# Interface mutations in an antibody Fv against a bacterial nucleotidyltransferase domain

The target was a bacterial polymerase beta nucleotidyltransferase domain-containing protein.

Target sequence: MKYGLKDKYLKEIIKVLNGYKEIDEAVLFGSRALGNYKNTSDIDIALKGKSVTNFLTASLKSKIEDESIIPYFFDFIAYDKLNHRDLMEHIDKYGIRIYKRDDN

Starting Fv, with VH and VL each numbered sequentially: VH: QVQLVQSGAEVKKPGASVKVSCKASGYTFTRYYMHWVRQAPGQGLEWMGYINPHDGETSYHQNFKDRVTMTRDTSISTAYMELSRLRSDDTAVYYCARNLSPTTGVHFLGIWGQGTTVTVSS VL: DIVMSQSPSSLSASVGDRVTITCKSSQSLYLEWDKVNLLAWYQQKPGKSPKLLIYWASQLESGVPDRFSGSGSGTDFTLTISSLQPEDFATYYCQQTYDGATFGQGTKLEIK

All structures and effects on binding were computed, and none was measured.

## CDR-H3 and CDR-L1 around target L87, H90 and Y94

The first mutant combined VH T103I with VL W33V and was predicted to underperform the starting design, which remained the incumbent. VL W33, in CDR-L1, had rested against target F29 and L87, whereas VH T103, in CDR-H3, had no consistent partner. The mutant could not be placed reliably on the target. Valine may be too small to cover that hydrophobic patch, but the two effects were not separated.

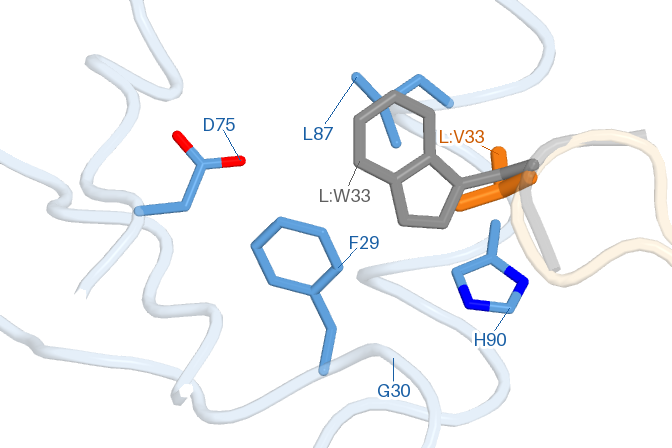
VL W33V near target F29 and L87, with the old side chain in gray, the new one in orange and target residues in blue. Throughout, dashed lines are the polar contacts of just the one model drawn; the text goes by what most predictions agree on, which may be fewer bonds.

The VH G105R variant was predicted to bind far more avidly than the incumbent, and replaced it. Glycine had only grazed target Y94, but arginine packed against it, and VL Y98 in CDR-L3 gained a hydrogen bond to target E89. Arginine's long stem and flat guanidinium group suit an aromatic neighbour, and the added packing may have steadied the surrounding interface.

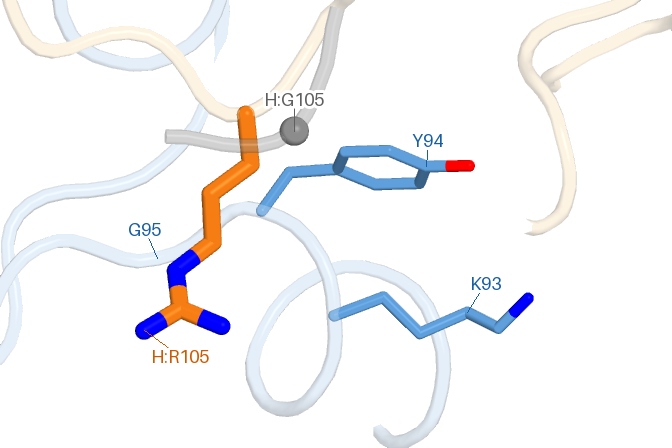
VH G105R beside target K93, Y94 and G95.

The mutant carrying VH R105Y and VL D34Q was expected to bind far less avidly than the incumbent. VH R105 had contacted target Y94, while VL D34 had lain against target L34 and hydrogen-bonded to target H90. No dependable model of the new complex emerged. Glutamine is longer than aspartate and uncharged, and tyrosine lacks arginine's charge and flexibility, so either mutation could have been responsible.

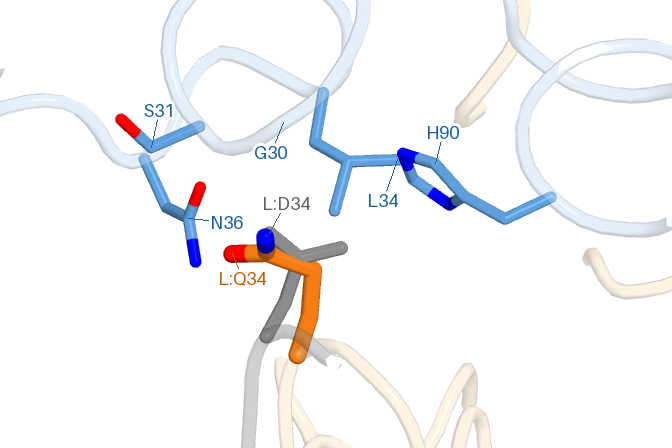
VL D34Q among target G30, L34 and H90.

With VL E32Y, the Fv was predicted to perform like the incumbent, and the mutation was not kept. This CDR-L1 glutamate had scarcely reached target D86, whereas tyrosine packed against it. Neither the closer contact nor the removal of a like charge brought an evident benefit, suggesting a peripheral position.

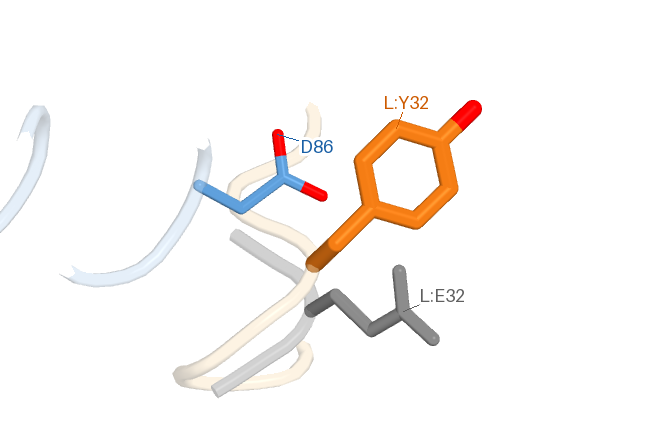
VL E32Y next to target D86.

## The surface around target L34 and Y3

The variant with VH T104S and VL D34S was computed to bind far less avidly than the incumbent. VH T104 had hydrogen-bonded to the backbone of target A33 and L34, and serine kept only the bond to L34. VL S34 lost the hydrogen bond to target H90 and merely brushed that residue and target L34. Both smaller side chains gave up contacts, so both may have contributed.

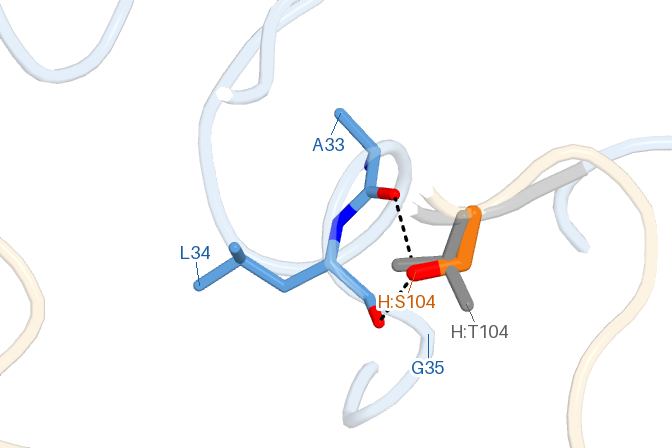
VH T104S against target A33, L34 and G35.

The VH T103N and VH R105E double mutant was also expected to bind far more weakly than the incumbent. VH T103 lay against target Y3 in the incumbent, and asparagine did the same, just as glutamate kept arginine's contact with target Y94. The contacts therefore did not explain the loss. Charge reversal at VH 105 was a plausible cause, although it was not tested alone.

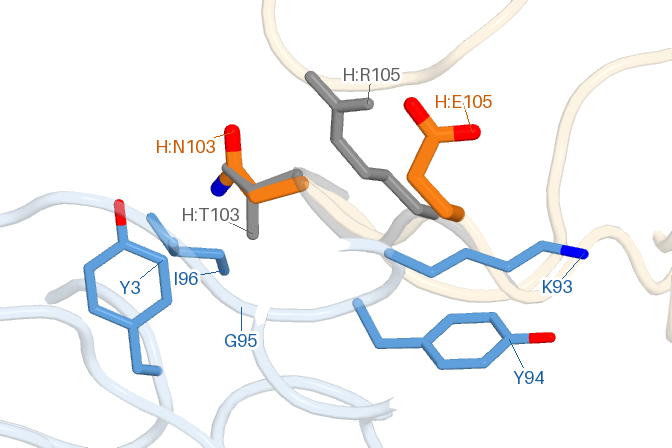
VH T103N and VH R105E with target Y3, K93 and Y94.

When VH T103W was assessed with VL W56T, the Fv fell far below the incumbent in predicted binding. VH T103 had contacted target Y3, and VL W56, in CDR-L2, had covered target L34 and N36. The mutant's position on the target was uncertain. Removing a broad indole ring from CDR-L2 may have cost packing, and adding one to CDR-H3 may have caused crowding.

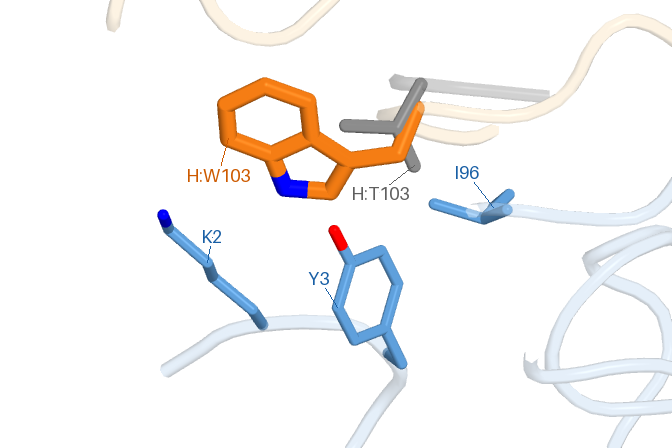
VH T103W near target K2, Y3 and I96.

The VH T104I variant was predicted to bind far less avidly than the incumbent. Isoleucine still packed against target A33 and L34, but the hydrogen bonds to their backbone disappeared. Because both side chains are beta-branched, this single mutation pointed to the threonine hydroxyl as the important feature, one that extra hydrophobic surface apparently could not replace.

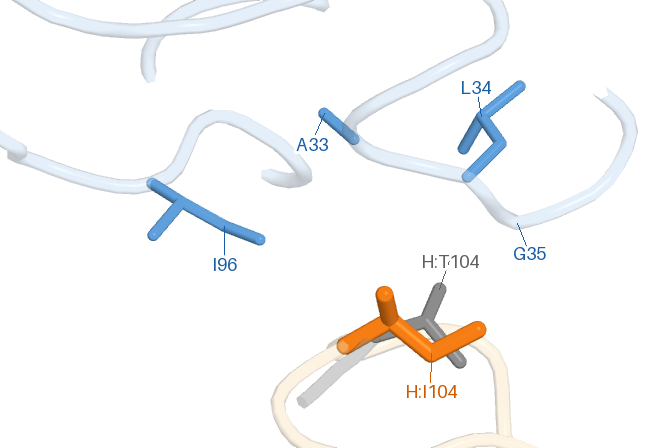
VH T104I beside target A33, L34 and G35.

The VL V36H mutant was expected to bind less avidly than the incumbent. This CDR-L1 valine had made glancing contact with target L34 and N36, and histidine retained only the latter. A larger, more polar ring may fit poorly here, although such faint contacts offered little explanation.

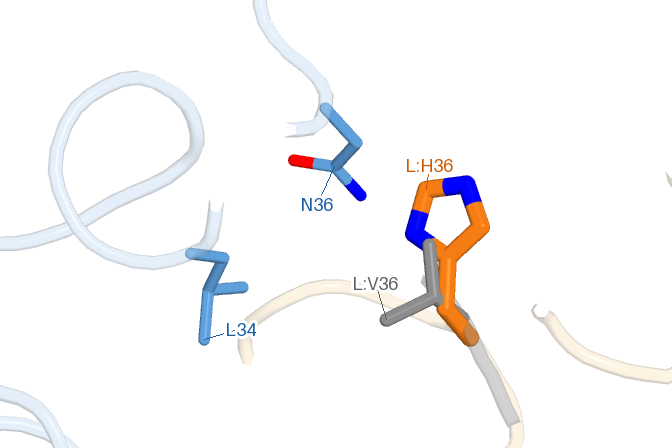
VL V36H near target L34 and N36.

Assessed alone, VL D34V was predicted to underperform the incumbent by a wide margin. Valine preserved the packing against target L34 and added target G30, but lost the hydrogen bond to target H90. Consistent with the glutamine and serine mutants, this suggested that a short carboxylate facing the histidine mattered more than added nonpolar contact.

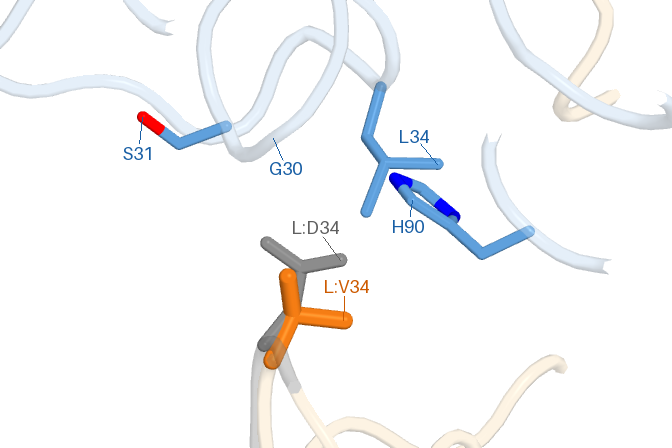
VL D34V among target G30, L34 and H90.

## The rim at target G35, D86 and the N-terminus

The VH S101T variant was predicted to bind about as well as the incumbent, and was not retained. Serine at this CDR-H3 position had hardly touched target G35, whereas threonine packed against it. One extra methyl group seemingly added too little to matter.

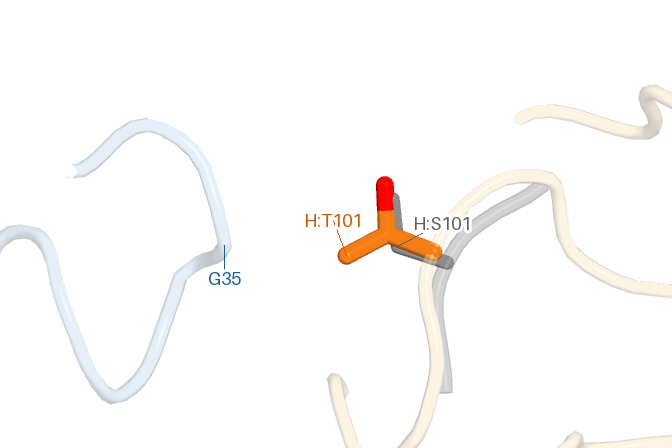
VH S101T next to target G35.

The triple mutant VH R31D, VH T103N and VL E32K was expected to bind more avidly than the incumbent, and all three mutations were carried forward. In CDR-H1, VH R31 had hydrogen-bonded to the backbone of target M1, while aspartate only skimmed target K2. VH N103 kept the contact with target Y3, and VL K32 packed against target D86, which glutamate had barely reached. Both charge reversals placed opposite charges near each other, so electrostatics may explain the gain, but no single mutation could be credited.

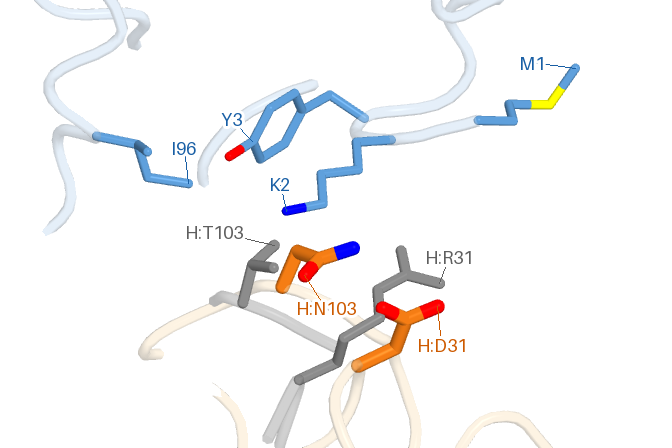
VH T103N and VH R31D with target M1, K2 and Y3.

With VH S101N and VL W33Y, the Fv was computed to perform like the new incumbent, and neither mutation was kept. Asparagine, like serine, made only marginal contact with target G35. VL W33 had contacted target F29, H84, D86 and L87, of which tyrosine retained F29 and L87. An aromatic ring over this hydrophobic pair thus seemed sufficient.

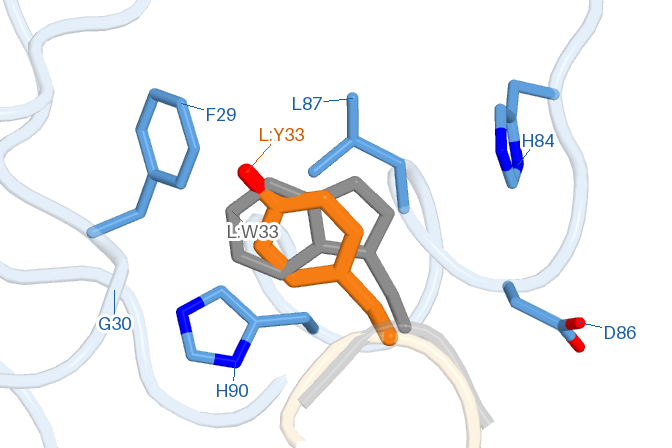
VL W33Y among target F29, H84, D86 and L87.

The variant combining VH S101I and VH N103F was predicted to bind more avidly than the incumbent, and succeeded it. Isoleucine settled against target G35, which serine had only grazed, and phenylalanine reached target K2 as well as Y3. Meanwhile, VL Y98 stopped packing against target K93. Greater hydrophobic coverage by CDR-H3 probably outweighed that loss, although the share of each mutation was unresolved.

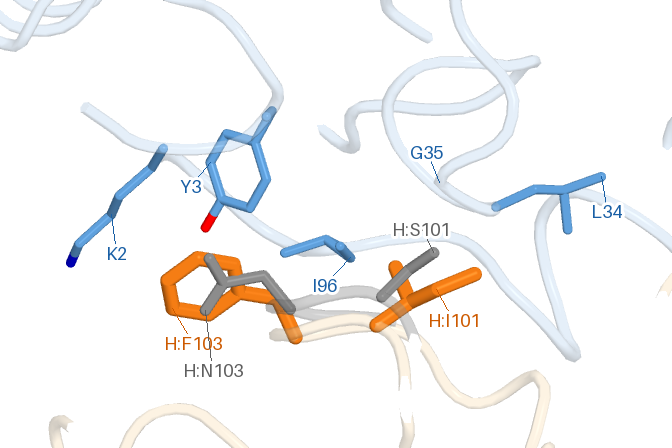
VH N103F and VH S101I with target K2, Y3 and G35.

The VH F103I mutant was expected to bind less avidly than the incumbent. Isoleucine contacted the same target residues, K2 and Y3, while VL W33 gained packing against target H84 and VL L38 against target Y94. The contacts alone did not account for the decline. A flat phenyl ring may fit the tyrosine and the lysine stem better than a branched side chain does.

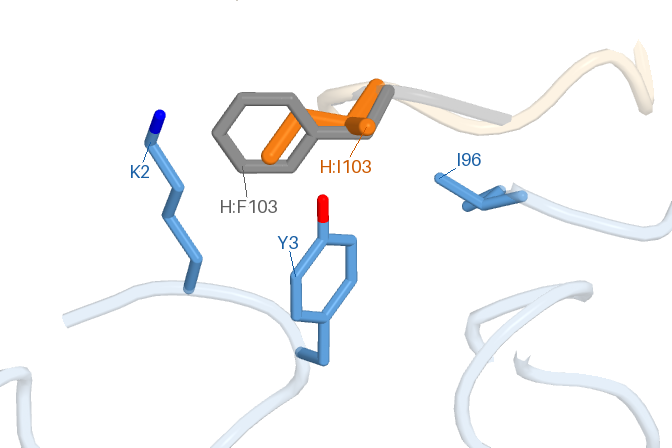
VH F103I near target K2, Y3 and I96.

## The interface as a whole

The best design carried VH R31D, S101I, T103F and G105R together with VL E32K. Its interface was modelled with confidence, and its predicted binding was far better than that of the starting Fv.

Final sequence: VH: QVQLVQSGAEVKKPGASVKVSCKASGYTFTDYYMHWVRQAPGQGLEWMGYINPHDGETSYHQNFKDRVTMTRDTSISTAYMELSRLRSDDTAVYYCARNLIPFTRVHFLGIWGQGTTVTVSS VL: DIVMSQSPSSLSASVGDRVTITCKSSQSLYLKWDKVNLLAWYQQKPGKSPKLLIYWASQLESGVPDRFSGSGSGTDFTLTISSLQPEDFATYYCQQTYDGATFGQGTKLEIK

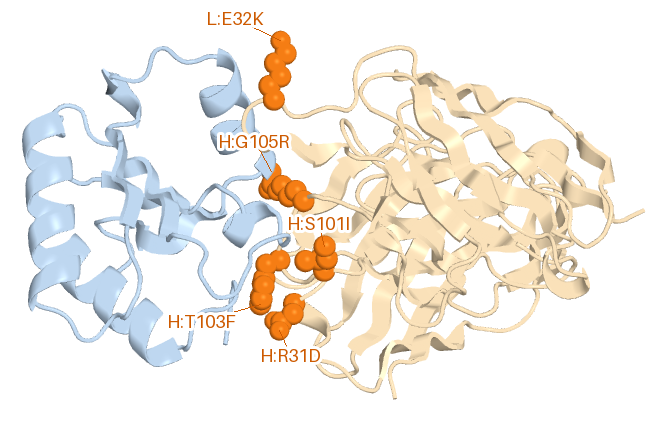
The final complex, with the target in pale blue, the Fv in pale orange and side chains that differ from the start as orange spheres.

Overall, the predictions favored a binder that covered target L34 and Y94 with nonpolar and aromatic side chains. VH V106 contacted both, VL W56 covered target L34 and N36, and VL L31 met target Y94, while VL Y98 made backbone hydrogen bonds with target K93 and Y94. Two polar anchors appeared especially important: threonine at VH 104 for the backbone of target A33 and L34, and aspartate at VL 34 for target H90.

Around these, the predictions favored tryptophan or tyrosine at VL 33 over target F29 and L87, and phenylalanine at VH 103 against target K2 and Y3. Arginine at VH 105 was strongly preferred to glycine, although its packing against target Y94 was not among the final model's main contacts. VH 101 and VL 32 were more permissive, and VH I101, VH D31 and VL K32 were supported only in combinations. The clearest changes to avoid were hydrophobic replacements of either polar anchor, histidine at VL 36, and isoleucine in place of VH F103. Paired mutations also argued, less directly, against small side chains at VL 33 or VL 56 and against glutamate or tyrosine at VH 105.